A nanobody against a MoaD/ThiS family protein

A surface that mixes oily and charged groups poses a double problem: a binder must cover the former while giving the latter partners to replace the water they lose. The site studied here, on a MoaD/ThiS family protein from Pseudomonadota, set hydrophobic strand residues beside arginines, an aspartate and polar loops. All structures and outcomes came from a predictive model rather than measurement, and real binding may differ.

Target sequence: MSGTIELRAFMGLTDVFKERQWTNPTFFPLDQEVTGAELMAQLDIPMARVEVIFINRLAIAADDAVIQPGDRVALVPPGVPGPHRYLLGFKNRKD

Starting nanobody: QVQLQESGGGLEQAGDSLRLSCAASGLTSSIEGMGWFRQAPGKEREFVAYIRWDGGKTYYTNSVKGRFTISRDNAKNTVYLQMNSLKPEDTAVYYCARLDDDSDSPWVPGIYYWGQGTQVTVSS

Co-folded model of the target and the binder:
Amino acid sequence: MSGTIELRAFMGLTDVFKERQWTNPTFFPLDQEVTGAELMAQLDIPMARVEVIFINRLAIAADDAVIQPGDRVALVPPGVPGPHRYLLGFKNRKD
Amino acid sequence: QVQLQESGGGLEQAGDSLRLSCAASGLTSSIEGMGWFRQAPGKEREFVAYIRWDGGKTYYTNSVKGRFTISRDNAKNTVYLQMNSLKPEDTAVYYCARLDDDSDSPWVPGIYYWGQGTQVTVSS
Repeated sequence: MSGTIELRAFMGLTDVFKERQWTNPTFFPLDQEVTGAELMAQLDIPMARVEVIFINRLAIAADDAVIQPGDRVALVPPGVPGPHRYLLGFKNRKD
Repeated sequence: QVQLQESGGGLEQAGDSLRLSCAASGLTSSIEGMGWFRQAPGKEREFVAYIRWDGGKTYYTNSVKGRFTISRDNAKNTVYLQMNSLKPEDTAVYYCARLDDDSDSPWVPGIYYWGQGTQVTVSS
């Protein structure tokens, strides 16, 4: 089977999927492991638009993320409230 | 209730190796995986390595690939982090993390449990 990820966008990032006529979630080709930065470059989405990536329910800061073929991947923009902010040390920021 | 106990931290020289262990107790059948994060003074906590419980797939942040290896012992509910070729920039408190599934949606984070942390210090 060709490698893919199942990719979902949250909040304002859903507009990017709509402009591309993608479903949300969508399947995106990925045949090898990539970093969060490499994935965003392949998606042509600036890193500044994504703060956290959920990978199979694991929340990782986008700068630290690692994605593999077969993952369920959610792109989360800056400022989304939730427990992931405590997990990743964001509690010291004004939110 | 889940409890995590890290061990194995210490002071090492650059180029040396160190192995961290994390034993989990109070487990439920809802485990998604376990891993390691680290936090250096004045920095945000960063992802290091993770192993999925289903299938044993491993993930490493780019700065540790080829040097660190995560493994698990399912019978002991324990994960290990073998850290080879240590560098001064690996200096941090290393936290064991466990991820459980507690919701109906695969698109939101699971529940995290954290250890108290173990200090790793690497001198040049």

Residues are numbered sequentially along each chain, not by an antibody scheme. Every swap was made in the nanobody, on the running best, and judged against it.

Design 1. Y59H replaced a CDR2 tyrosine that hydrogen-bonded to target Asn56 and Asp71 and lay against Gln68 and Asp71. The swap was expected to hurt. Histidine kept only the bond to Asn56, probably because its smaller ring could not reach as far.

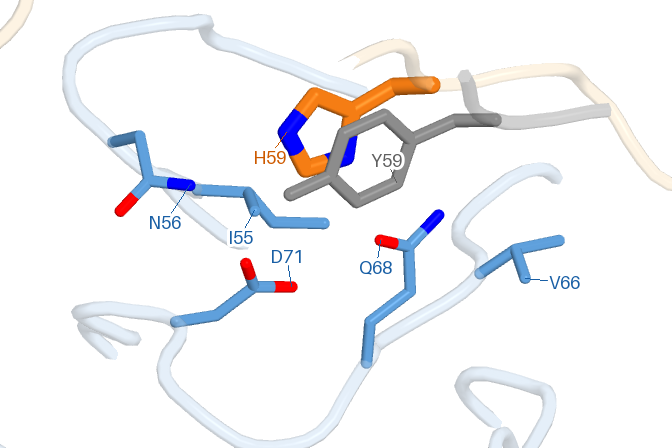
Y59H near target Asn56, Gln68 and Asp71, with the old side chain gray, the new one orange and target residues blue. Throughout, dashed lines are the polar contacts of just the one model drawn; the description keeps to bonds found in a majority of the models.

Design 2. Y50W changed a CDR2 ring resting on target Leu58. The predicted effect was positive, and this became the running best. Tryptophan stayed on Leu58, and its broader face may have covered the leucine better. In CDR3, binder Trp107 reached target Ala74, while binder Ser105 and Pro109 lost contacts with target Arg57 and Ala59, respectively.

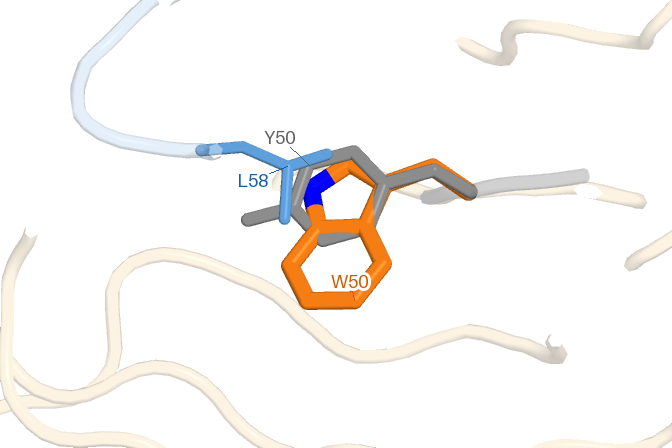
Y50W beside target Leu58.

Design 3. Y59E put an acid in place of the tyrosine, which now also touched target Val66. It was predicted to destabilize the complex greatly, and no reliable pose emerged. Glutamate lacked both ring and hydrogen-bond donor, and would presumably have been repelled by target Asp71.

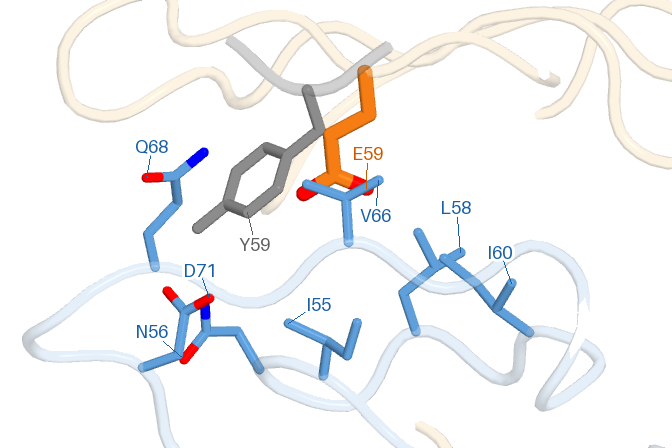
Y59E amid target residues including Asn56, Val66, Gln68 and Asp71.

Design 4. D102S/I111N altered two CDR3 residues: the aspartate grazed target Arg57, and the isoleucine had no lasting target contact. The pair was expected to help and was carried forward. Neither new side chain gained a contact, but the backbones of binder Ser103 and Ser105 bonded to Arg57 as that of Val108 let go. The loop may have settled differently, though neither swap could be credited alone.

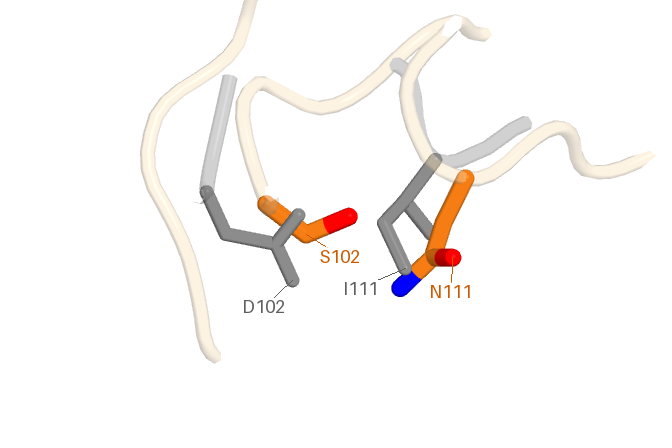
D102S/I111N, with no target residue close enough to draw.

Design 5. Y59S shortened the tyrosine that spanned target Asn56, Val66, Gln68 and Asp71. The predicted effect was strongly negative, and the nanobody could not be placed with confidence. Serine offered a hydroxyl, but likely too close to the backbone to do the same work.

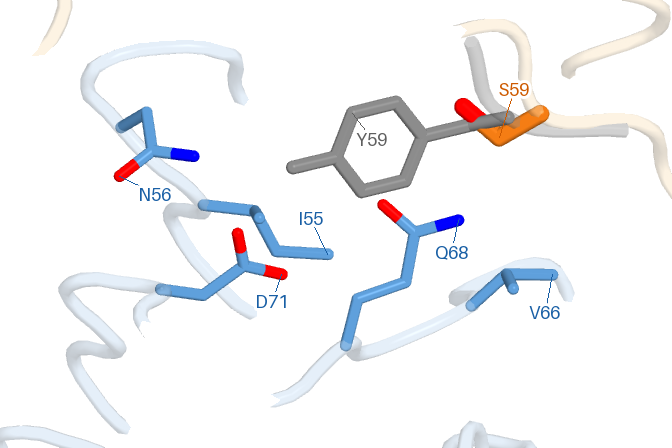
Y59S with target Asn56, Val66, Gln68 and Asp71 nearby.

Design 6. V108I/P109V changed a CDR3 valine that brushed target Phe10, Phe54 and Arg57, and a proline seated on Phe54 and Ala59. Together they were predicted to destabilize the complex. Binder Ile108 only grazed Arg57, and Val109 kept Phe54 but lost Ala59, suggesting a poorer fit to this hydrophobic patch.

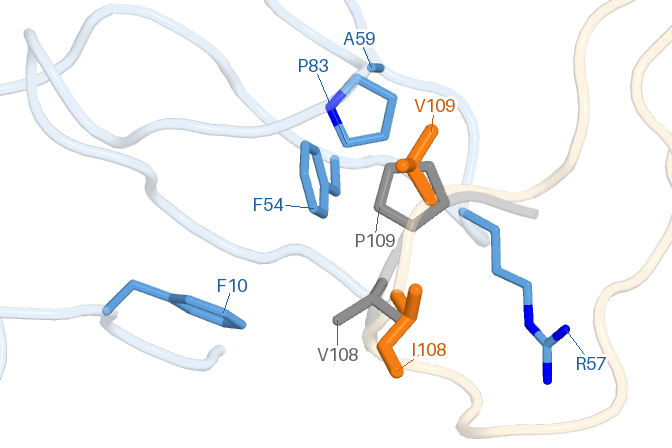
V108I/P109V near target Phe10, Phe54, Arg57 and Ala59.

Design 7. L99E/Y112I replaced two CDR3 residues. The leucine lay against target Arg57 and Leu58; the tyrosine touched Leu58 and Leu87 and bonded to the backbone of Arg57 and Ala59. The combination was expected to hurt. Binder Glu99 retained only Arg57 and Ile112 only Leu87, although binder Glu32 gained a salt bridge to Arg57. Uncovering Leu58 was a plausible cost, but this design could not separate the swaps.

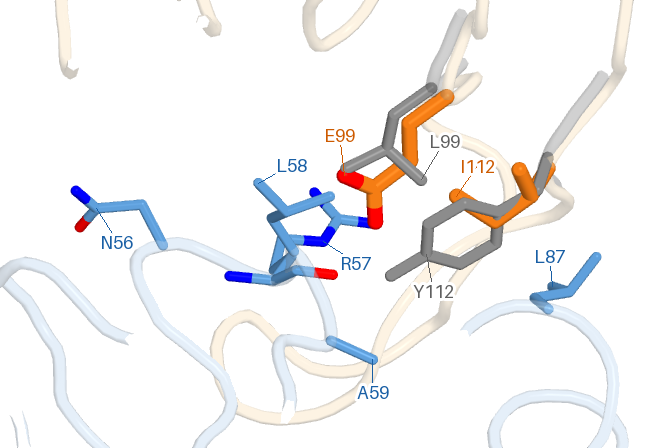
L99E/Y112I around target Arg57, Leu58, Ala59 and Leu87.

Design 8. D101E lengthened a CDR3 acid that formed a salt bridge with target Arg57. The predicted effect was neutral, and the swap was not kept. Glutamate made only glancing contact, but binder Glu32 took up a bridge to the arginine, perhaps compensating.

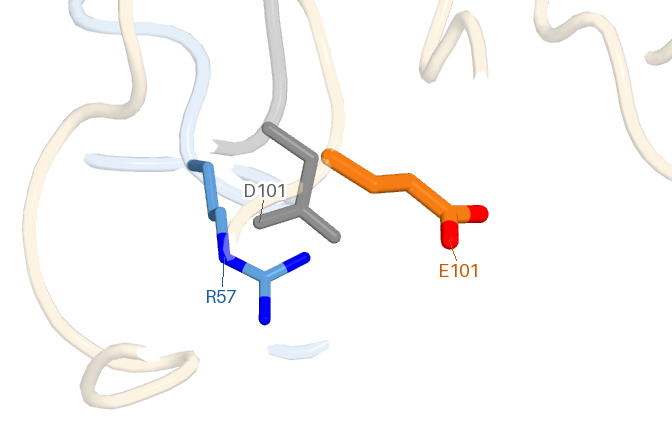
D101E beside target Arg57.

Design 9. S105Q/P106Q changed a CDR3 serine whose backbone bonded to target Arg57 and a proline resting on target Arg72. Little change was expected, and the running best stood. Binder Gln105 preserved the bond, which needed no particular side chain, while Gln106 skimmed both arginines.

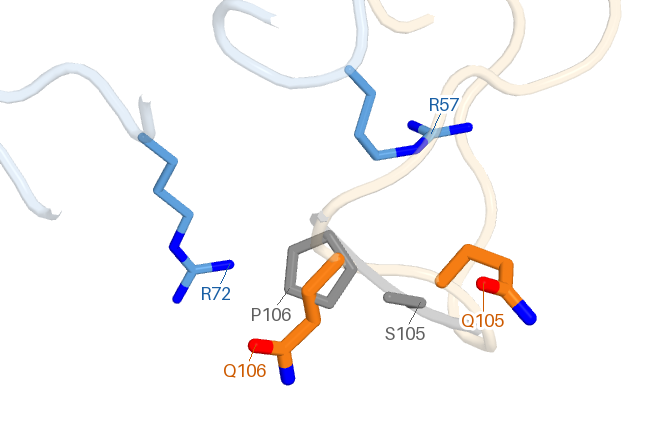
S105Q/P106Q near target Arg57 and Arg72.

Design 10. Y59F removed only the hydroxyl from the tyrosine bonded to target Asn56 and Asp71. This was expected to hurt badly, and it left no trustworthy pose. Taken with the histidine, glutamate and serine results, it suggested that the site needed a hydrogen-bond donor held at the full reach of a tyrosine ring.

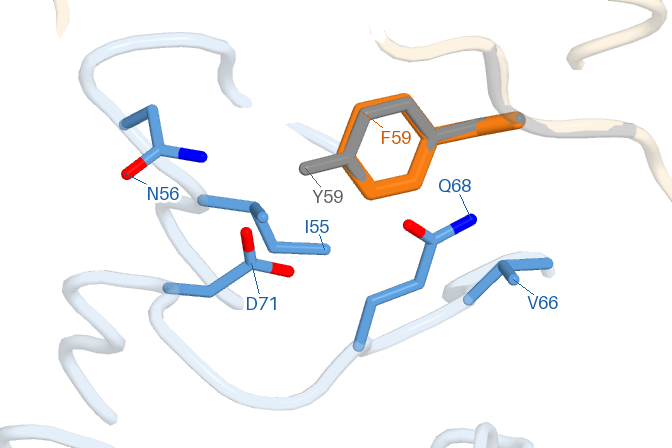
Y59F laid onto the earlier design's pose, near target Asn56, Val66, Gln68 and Asp71.

Design 11. T58Y enlarged a CDR2 residue whose backbone bonded to target Gln68. The predicted effect was negative. The bond survived, but neighboring binder Lys57 no longer lay against Gln68. The bulky ring may have disturbed this stretch of CDR2 while adding no contact of its own.

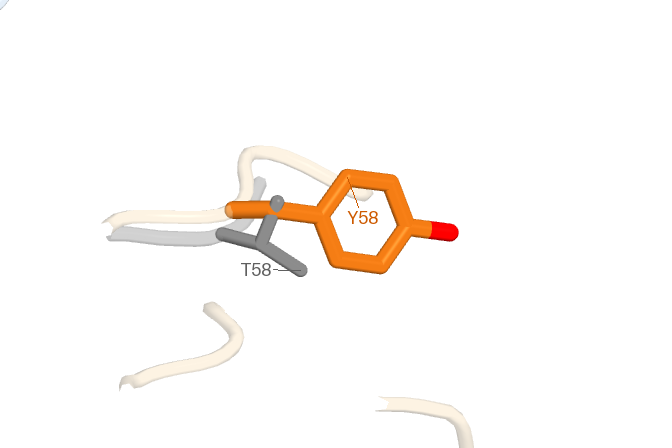
T58Y, with no target residue near enough to be shown.

Design 12. E32D/L99H changed a CDR1 glutamate at the fringe of target Asn56 and Arg57, and the leucine lying on Arg57 and Leu58. The pair was predicted to destabilize the complex severely. Binder Asp32 grazed only Asn56, while His99 kept the leucine's contacts and added a bond to the Arg57 backbone. The contacts did not explain so large a loss, and either swap could have contributed.

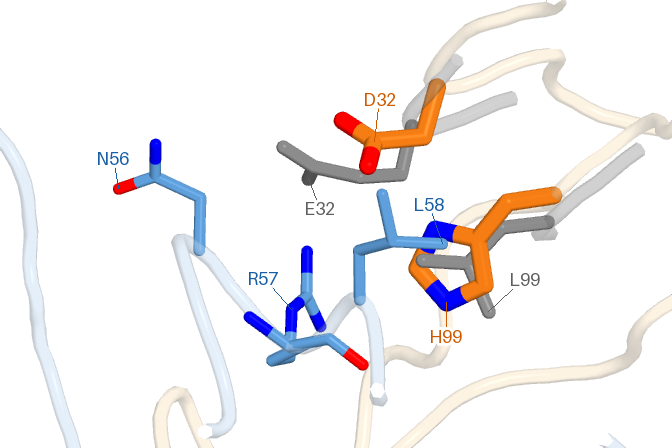
E32D/L99H beside target Asn56, Arg57 and Leu58.

Design 13. P106D introduced an acid where proline rested on target Arg72. It was expected neither to help nor to hurt, and was set aside. Aspartate formed salt bridges with target Arg57 and Arg72, but binder Ser103 lost its bond to Arg57. Such ion pairs may barely repay the cost of shedding water.

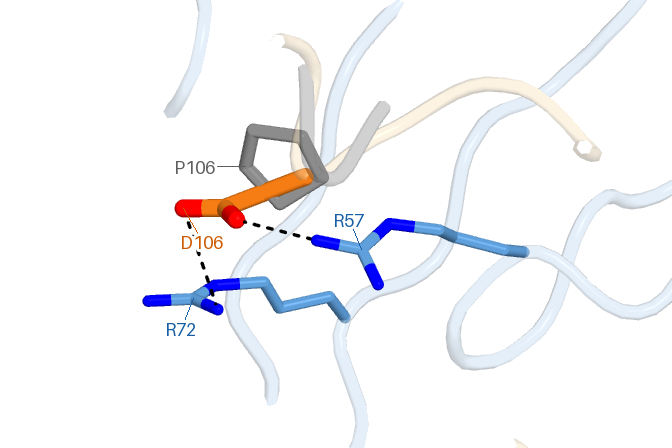
P106D with target Arg57 and Arg72.

Design 14. S103T added a methyl group to a CDR3 serine whose backbone bonded to target Arg57. Predicted stability hardly moved, and serine stayed. Threonine made no persistent target contact, so that bond appeared dispensable.

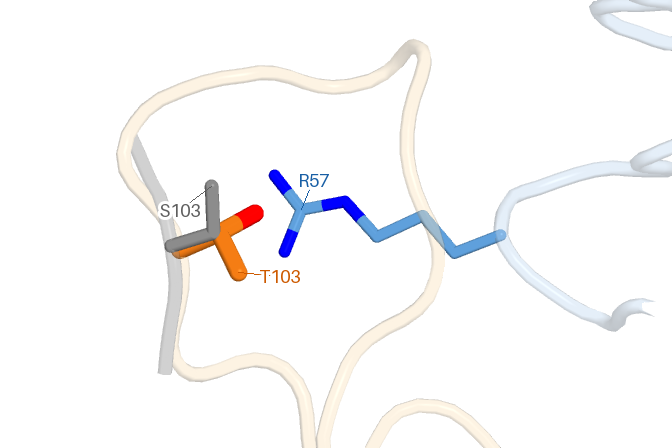
S103T near target Arg57.

Design 15. P109V, now alone, replaced the proline on target Phe54 and Ala59. The swap was expected to hurt. Valine again lost Ala59, and this swap could by itself have accounted for design 6. Proline's ring probably both fitted the patch and held the loop in shape.

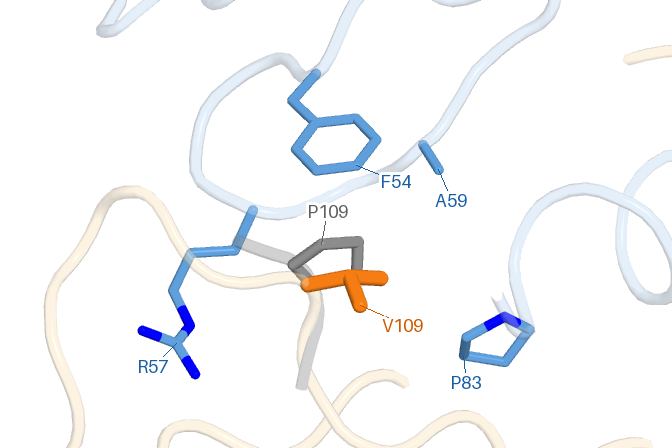
P109V near target Phe54, Arg57 and Ala59.

Design 16. P106I placed a branched hydrocarbon where proline met target Arg72. The predicted effect was negligible, leaving the running best unchanged. Isoleucine also leaned on Arg72, while the loop's bonds to Arg57 reshuffled. Having accepted amide, acid and hydrocarbon, this position seemed undemanding.

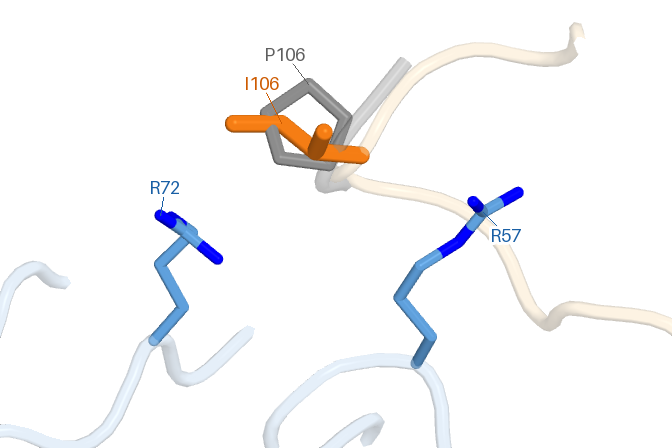
P106I beside target Arg57 and Arg72.

Design 17. K57R exchanged a CDR2 lysine that touched target Gln68, bonded to the Pro69 backbone and formed a salt bridge with Asp71. No appreciable change was predicted, and lysine was retained. Arginine preserved these contacts and added a hydrogen bond to Gln68, so either long cation apparently served.

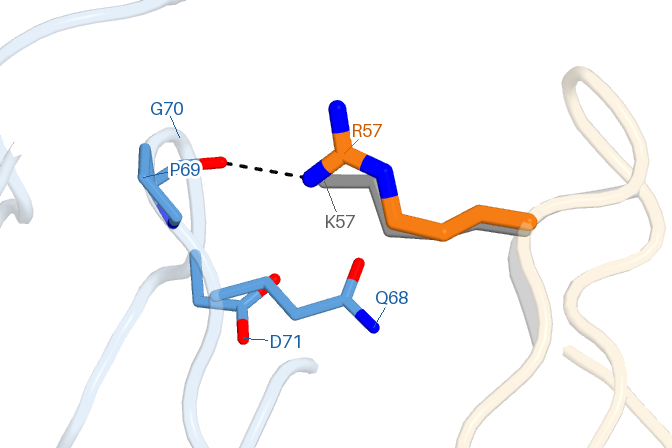
K57R along target Gln68, Pro69, Gly70 and Asp71.

Design 18. Y112I, on its own, replaced the tyrosine that touched target Leu58 and Leu87 and bonded to the backbone of Arg57 and Ala59. It was predicted to stabilize the complex and became the running best. Isoleucine kept only Leu87, which binder Trp114 ceased to touch, while the backbone of binder Val108 regained its bond to Arg57. A smaller side chain may have eased the loop's fit, though the contacts gave no clear explanation. The result pointed to L99E as the liability in design 7.

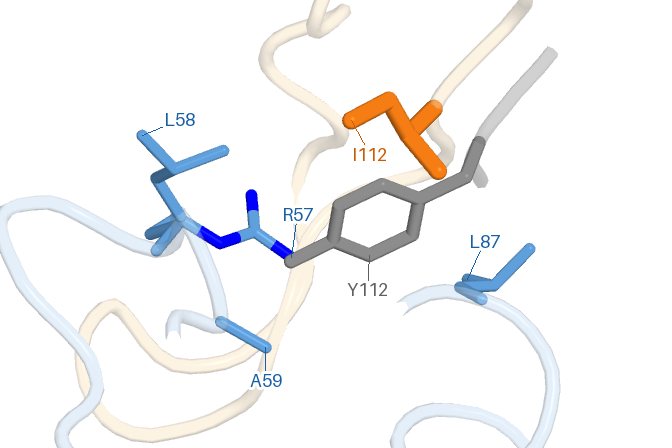
Y112I near target Arg57, Leu58, Ala59 and Leu87.

Design 19. D104L/I112S changed a CDR3 aspartate with no stable target contact and the isoleucine on target Leu87. The predicted effect was sharply negative, with no dependable pose. Serine may have been too small and polar to cover Leu87, but the new leucine could also have upset the loop.

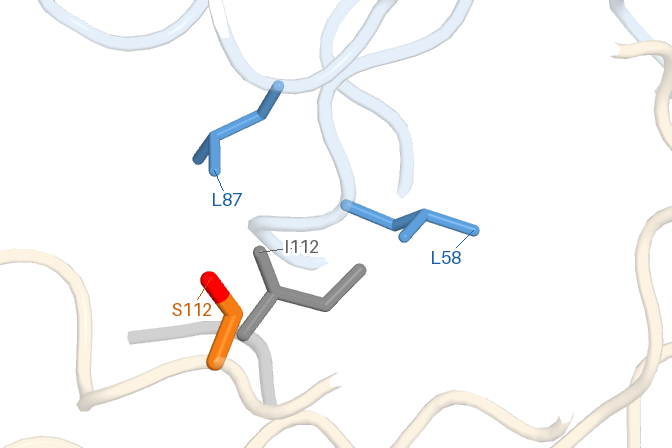
I112S laid onto the earlier design's pose, near target Leu58 and Leu87.

The best overall was design 18, carrying Y50W/D102S/I111N/Y112I. It was predicted to form a far more stable complex than the starting nanobody, with a confidently modelled interface.

Final nanobody: QVQLQESGGGLEQAGDSLRLSCAASGLTSSIEGMGWFRQAPGKEREFVAWIRWDGGKTYYTNSVKGRFTISRDNAKNTVYLQMNSLKPEDTAVYYCARLDDSSDSPWVPGNIYWGQGTQVTVSS

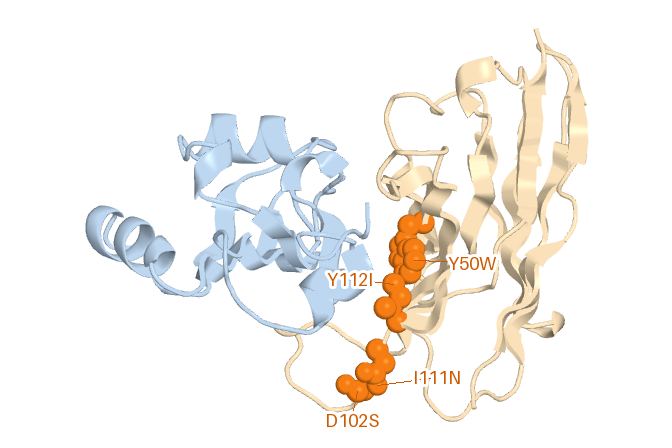
The whole final complex, with the target pale blue, the binder pale orange and side chains that differ from the start as orange spheres.

Against this target, the predictions favored tyrosine at binder position 59, with its ring on target Val66 and Gln68 and its hydroxyl at Asp71, and a long cation at binder position 57. They favored hydrophobic cover from binder Trp50 and Leu99 over target Leu58, Pro109 over Phe54 and Ala59, and Ile112 over Leu87. Binder Trp107 lay broadly across the target's strands, and Phe47 met target Ile60, though neither was tested. Target Arg57 was held by CDR3 backbone hydrogen bonds and a nearby acid, with latitude in the side chains at binder positions 101, 103, 105 and 106. Extra salt bridges and hydrogen bonds brought no dependable predicted gain. The predictions argued against replacing binder Tyr59 or Pro109, against a bulky ring at position 58 and, less certainly because those swaps came in pairs, against polar residues at 99 or a small polar one at 112.